# Shaping a minibinder against a type II haloacid dehalogenase

The target is a type II haloacid dehalogenase from Pseudomonadota, possibly a single domain of the enzyme. The site comprises a strand near its N-terminus, the adjoining loops and helices on either side.

Target sequence: MLHSPKIKVLAFDISGTVVDWHSSIVQEVERLALNIDTNQFTLDWRAGYRPAMDQVLSGQQPWTSIDDIHRLILDELLVKYQISTLSEAQKNDLNFIWHRLNPWPDTVAALNQLKQDYIICTLSNGNIHLLIDLAKYAKLPWDTIFSAENFKAYKPSPKTYLGVADFLNIAPN

Starting binder, 68 residues: MRSWRLLRFVLRADDRRWIVYVLVFDDDSDDPDAIAIISAVDDDDSPEFPPFDGPVVDFDLRTVLRRR

All structures here are computed rather than measured, so every effect on binding is a prediction.

The binder's third strand pairs with the target's strand through backbone hydrogen bonds, while its other strands rest against the helical surface around target Tyr161 and Leu162. Each design mutates the best design so far and is compared with it. Mutations carry forward only when they improve on it.

## 1. Asp43Val

Binder Asp43, in a loop, forms a salt bridge with target Arg46. The substitution is predicted to reduce affinity. Valine makes no steady contact and the binder shifts position, suggesting that the charge pair helps hold this loop in place.

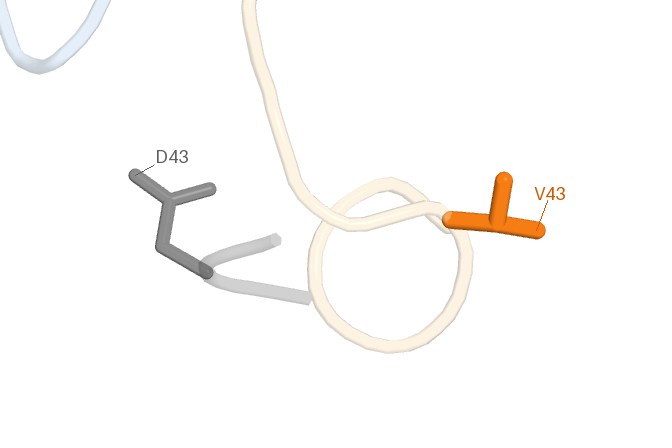
Asp43Val, with no target residue near enough to draw; close-ups show old side chains in gray, new ones in orange and target residues in blue. Each close-up shows one of several predicted models, with close polar atoms joined by dashes; a bond that most other predictions lack is treated as absent in the text.

## 2. Ser39Ile

Ser39, on the binder's third strand, grazes target Asp13 and Thr17. The binder bearing isoleucine is expected to stick less well than the best design so far. It has no reliable modeled position, perhaps because a bulky, nonpolar side chain fits poorly beside these polar residues.

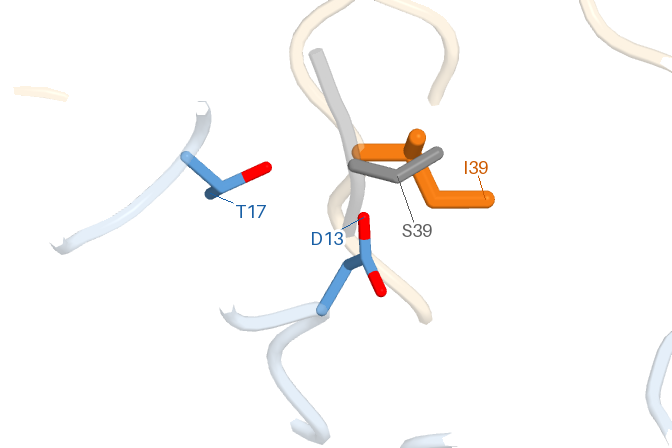
Ser39Ile with target Asp13 and Thr17.

## 3. Arg67Asn

Arg67, in the binder's helix, has no lasting target contact. The computed consequence for complex formation is essentially nil. Asparagine only brushes target Gln113, so little seems to be lost or gained.

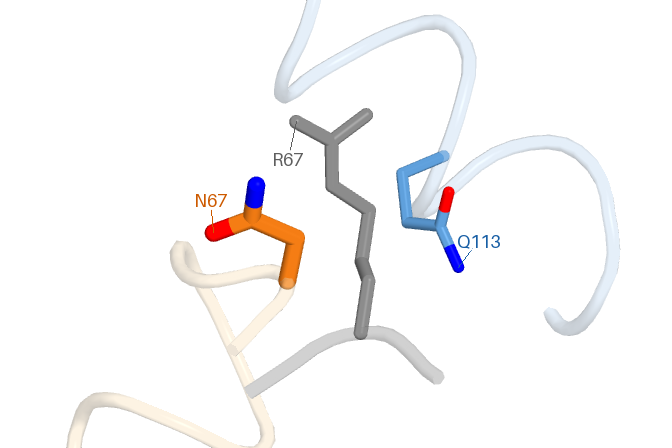
Arg67Asn with target Gln113.

## 4. Ile37Arg

Ile37, on the binder's third strand, rests against target Tyr161. The substitution sharply reduces predicted affinity. No dependable complex emerges, probably because a long, charged side chain is hard to accommodate where a compact hydrocarbon meets the aromatic ring.

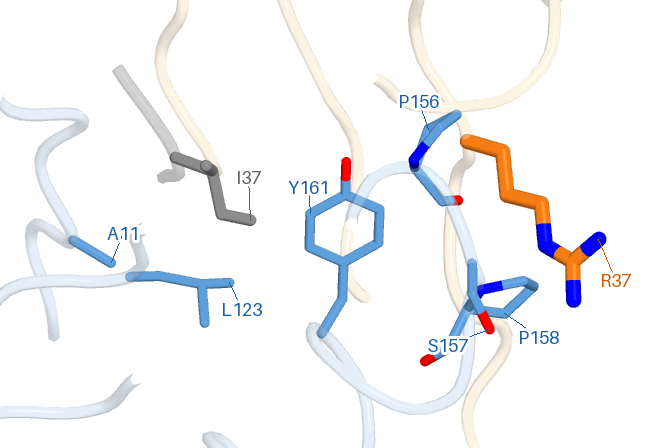
Ile37Arg with nearby target residues, including Leu123, Pro158 and Tyr161.

## 5. Asp60Gln

Asp60, in the binder's helix, makes no steady contact with the target. The binder bearing glutamine is predicted to stick better, and the mutation is kept.

Gln60 only grazes target Ile7 and Tyr118, but binder Val57 now packs against target Pro5 and binder Val64 against target Leu10. Binder Trp18 loses its packing with target Thr17. Removing the charge may let the helix settle against this largely nonpolar surface.

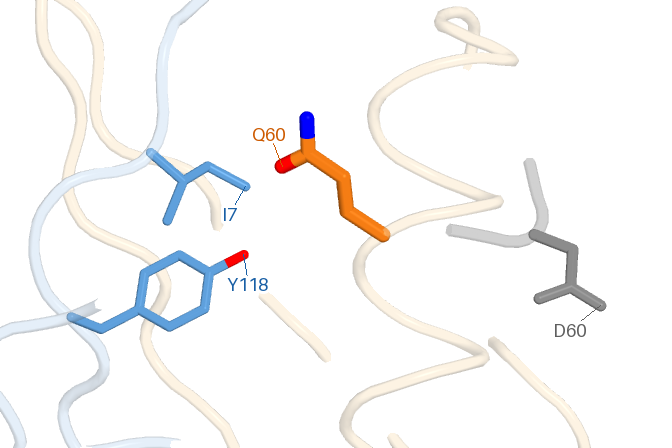
Asp60Gln with target Ile7 and Tyr118.

## 6. Phe25Gln + Ile38Val + Arg67Phe

Phe25, on the binder's second strand, covers target Leu162, Ala165 and Ala171. Binder Ile38 packs against target Leu10 and Phe12, and its backbone pairs with target Ala11 and Asp13. Binder Arg67 skims target Ala110.

The computed result is a large loss, with no reliable placement of the binder. Making one hydrophobic contact polar and trimming another could both hurt, but the three effects cannot be separated.

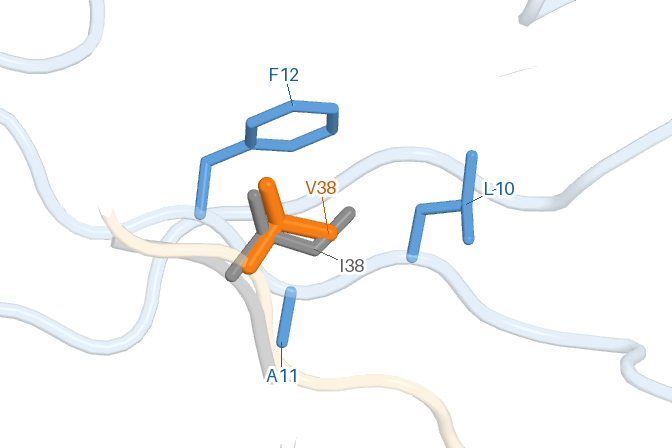
Ile38Val with target Leu10, Ala11 and Phe12.

## 7. Val56Asp

Val56, in the binder's helix, lightly touches target Ser4. The substitution is neutral for predicted affinity. Aspartate sits more closely against that serine, in a spot that seems to accept either a nonpolar or a charged group.

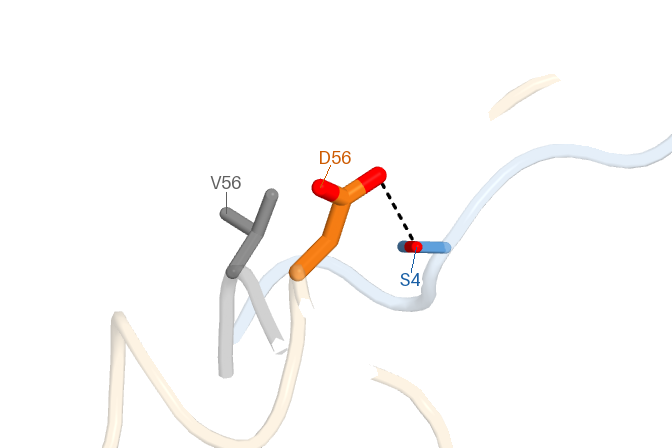
Val56Asp with target Ser4.

## 8. Asp30Glu

Asp30, in a binder loop, brushes target His3 and Ser4. The binder bearing glutamate is expected to stick about as well as the best design so far. The longer side chain keeps the same charge and faint contacts. Binder Gln60 now packs against target Ile7 and hydrogen bonds to its backbone, without evident benefit.

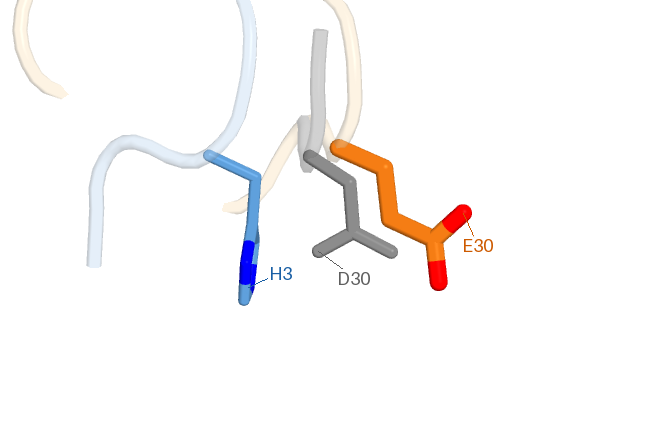
Asp30Glu with target His3.

## 9. Pro32Leu + Ala34Val + Asp45Lys

Binder Pro32 lies against target Pro5 and shares a backbone hydrogen bond with target Lys6. Binder Ala34 continues the pairing with target Lys6 and Lys8. In a loop, binder Asp45 hydrogen bonds to target Tyr49 and Asn125 and forms a salt bridge with target Arg50.

Predicted complex formation suffers greatly, and the binder's position becomes uncertain. Disturbing the start of the paired strand or reversing the charge beside an arginine could be responsible, but neither is tested alone.

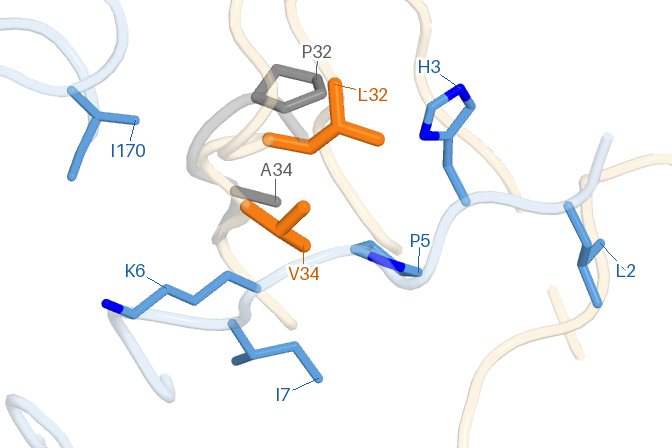
Pro32Leu and Ala34Val with nearby target residues, including Pro5, Lys6 and Ile7.

## 10. Arg67Ile

Binder Arg67 makes only glancing contact with target Ala110. The substitution leaves predicted affinity about the same. Isoleucine packs against target Leu114, a chemically suitable partner, but that contact apparently adds little.

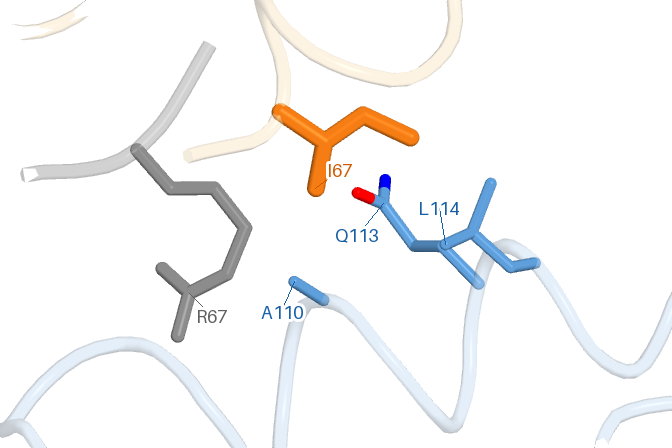
Arg67Ile with target Ala110, Gln113 and Leu114.

## 11. Arg67Leu

The same arginine, at the edge of target Ala110, becomes leucine. This binder is predicted to stick as well as the best design so far. Leucine finds no steady partner, while binder Gln60 gains packing with target Ile7 and binder Asp33 loses its salt bridge to target Lys8. Position 67 appears tolerant of varied chemistry.

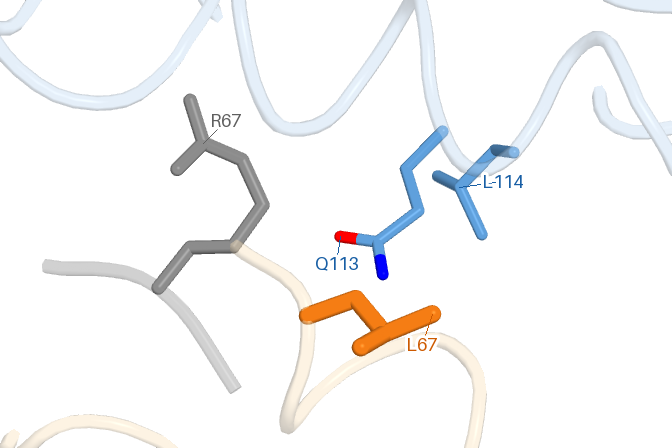
Arg67Leu with target Gln113 and Leu114.

## 12. Leu23Asn + Asp30Asn + Ala36Leu

Leu23, on the binder's second strand, packs against target Tyr161 and Leu162, and binder Asp30 skims target His3 and Ser4. Binder Ala36 touches target Ile7 and pairs through its backbone with target Val9 and Ala11.

The modeled consequence is a steep loss, with no trustworthy arrangement of the complex. A polar group on the hydrophobic patch and crowding along the strand are both plausible causes, though no single mutation can be blamed.

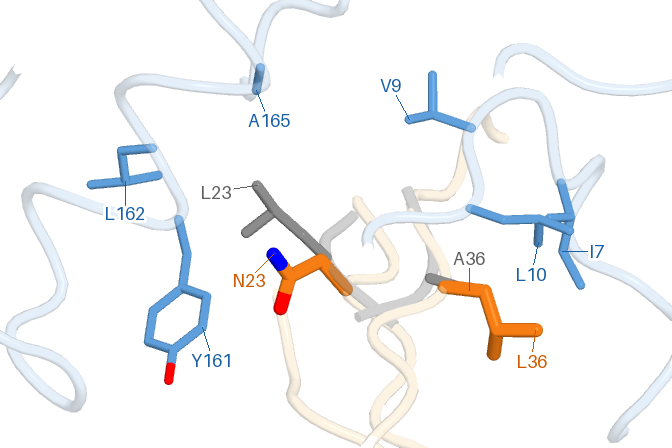
Leu23Asn and Ala36Leu with nearby target residues, including Ile7, Tyr161 and Leu162.

## 13. Trp18Phe + Ser46Glu + Arg68Phe

Trp18, on the binder's second strand, grazes target Thr17. Binder loop residue Ser46 brushes target Pro156 and Tyr161, and the binder's terminal Arg68 has no steady partner. Together the substitutions enhance predicted affinity, and all three are kept.

Phe18 still grazes Thr17, and Glu46 makes no lasting contact. Phe68 nestles among target Phe12, Ala110, Leu111 and Leu114, while binder Gln60 packs against target Ile7 and hydrogen bonds to its backbone. An aromatic ring suits that hydrophobic pocket, but the gain can be assigned only to the combination.

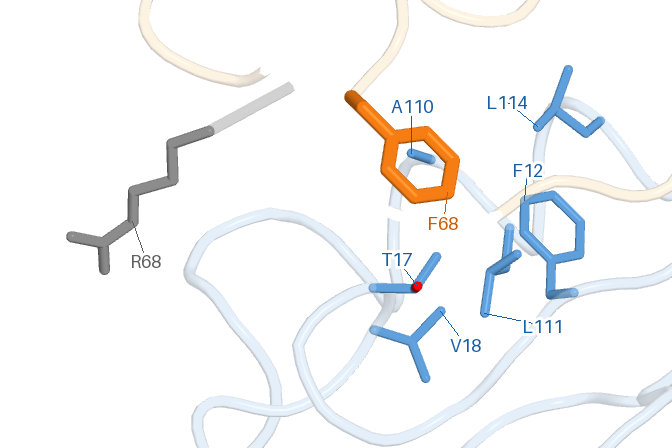
Arg68Phe with nearby target residues, including Phe12, Ala110, Leu111 and Leu114.

## 14. Asp31Gln

Asp31, in a binder loop, lightly touches target Ser4 and Lys6. The binder bearing glutamine is expected to stick about equally well. Gln31 packs against target Pro5 and Lys6, and binder Tyr21 reaches target Tyr161. These added contacts do not explain why the outcome is unchanged.

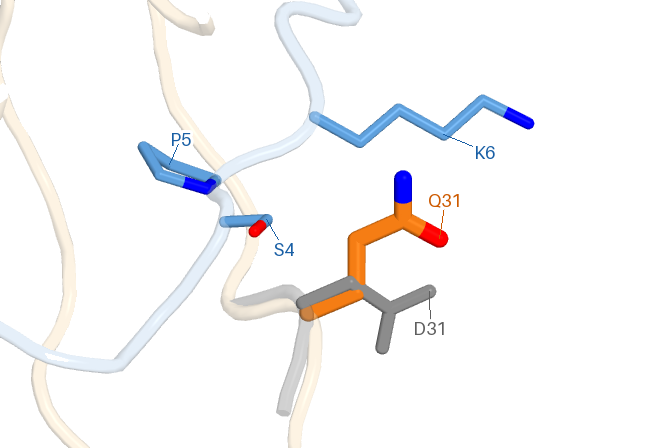
Asp31Gln with target Ser4, Pro5 and Lys6.

## 15. Gly54Asn

Gly54, in a loop before the binder's helix, has no steady target contact. The computed consequence for complex formation is a gain, and the mutation is kept.

Asparagine merely brushes target His3. Elsewhere, binder Asp33, Arg67 and Phe68 gain packing with target Ile170, Gln113 and Thr107, respectively. The benefit may be indirect: replacing flexible glycine could help position the helix.

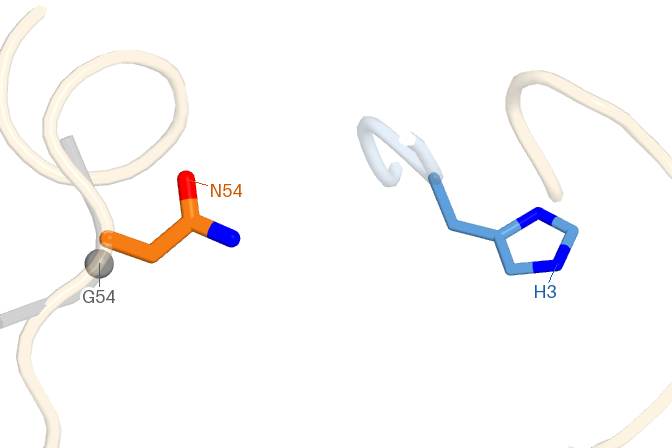
Gly54Asn with target His3.

## 16. Ala40Pro

Ala40, on the binder's third strand, packs against target Thr17 and hydrogen bonds to it through its backbone. The substitution reduces predicted affinity.

Proline touches target Asp13 and Gly16 instead. Binder Phe18 gains packing with Thr17, while binder Phe68 loses target Thr107. Proline has no backbone NH and restricts the chain's shape, which probably costs the hydrogen bond.

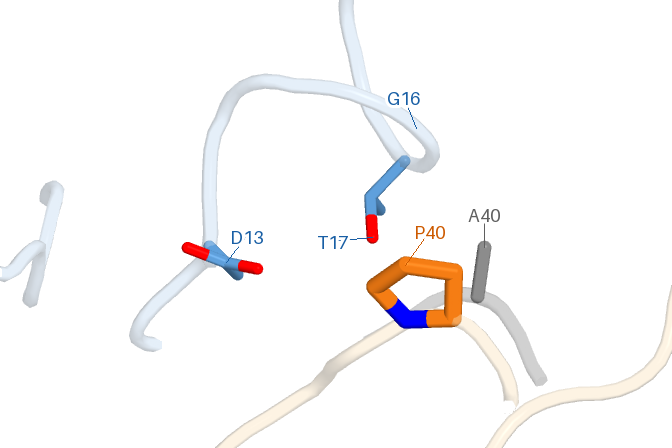
Ala40Pro with target Asp13, Gly16 and Thr17.

## 17. Ile37Val + Ala40Pro + Arg67Ile

Binder Ile37 rests on target Tyr161, and binder Ala40 bonds to and packs against target Thr17. Binder Arg67 now lies along target Ala110, Gln113 and Leu114. The binder bearing all three mutations is predicted to stick less well than the best design so far.

Val37 touches target Leu123 and Tyr161, Ile67 keeps arginine's partners, and Pro40 again gives up Thr17, touching target Asp13. Binder Phe68 trades target Thr107 for Leu111, and binder Ser29 loses a backbone hydrogen bond to target His3. Proline's loss on its own makes it the likeliest cause, leaving valine's effect unresolved.

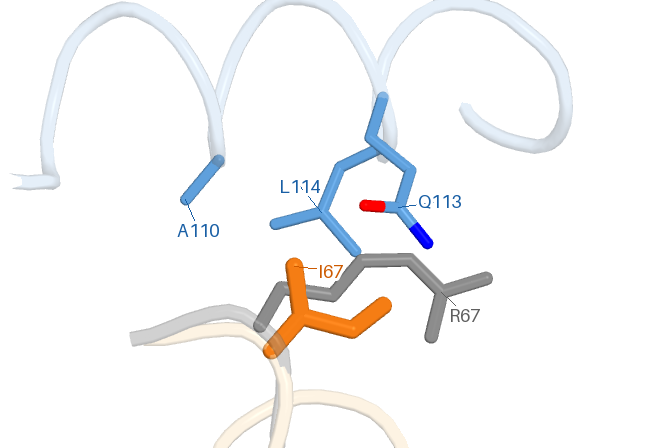
Arg67Ile with target Ala110, Gln113 and Leu114.

## 18. Val64Ile

Val64, in the binder's helix, packs against target Leu10, Leu114 and Tyr118. The change makes no clear difference to modeled complex formation. Isoleucine retains these contacts and adds target Ile7, suggesting that valine already fills the space adequately.

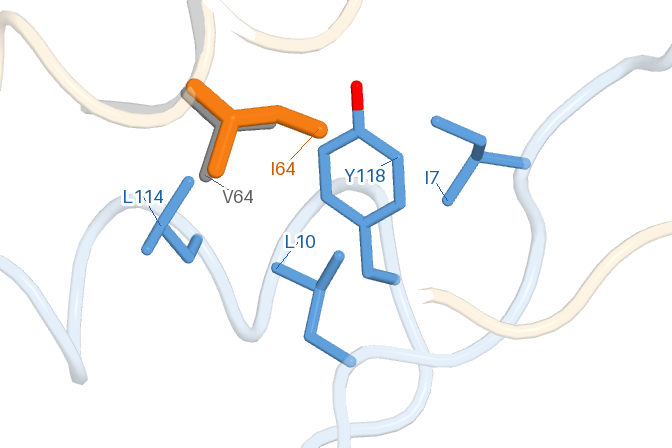
Val64Ile with target Ile7, Leu10, Leu114 and Tyr118.

## What this target wants from a binder

The overall best is design 15, which carries Trp18Phe + Ser46Glu + Gly54Asn + Asp60Gln + Arg68Phe. Its interface is modeled with confidence, and it is predicted to bind far better than the starting design.

Final sequence: MRSWRLLRFVLRADDRRFIVYVLVFDDDSDDPDAIAIISAVDDDDEPEFPPFDNPVVDFQLRTVLRRF

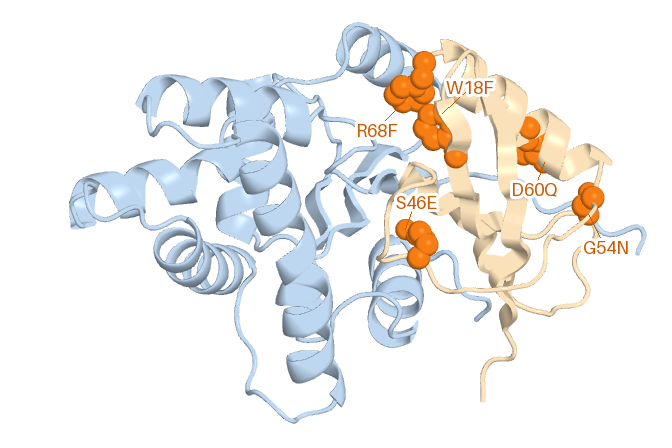
The whole final complex, with the target in pale blue, the binder in pale orange and side chains that differ from the start as orange spheres.

The predictions favor an intact backbone pairing between binder positions 32, 34, 36 and 38 and the target stretch from Lys6 to Asp13. Beyond it, they favor small residues at binder positions 39 and 40, with the latter free to hydrogen bond to target Thr17.

Hydrophobic side chains flank this pairing. On one side, binder Trp4, Leu23, Phe25, Ile35 and Ile37 cover the surface around target Tyr161, Leu162 and Ala165, with binder Arg2 forming a salt bridge to target Asp166. On the other, binder Ile38, Val64 and Phe68 meet target Leu10, Phe12 and Leu114, although Phe68's contribution is never isolated. Neutral glutamine is favored over aspartate at binder position 60, and asparagine over glycine at 54. Positions 30, 31, 56 and 67 tolerate the single changes tried.

The predictions argue against arginine at binder position 37, isoleucine at 39, proline at 40 and valine in place of the aspartate at 43. Less directly, the combined mutations caution against polar groups on the hydrophobic patches and added bulk along the paired strand.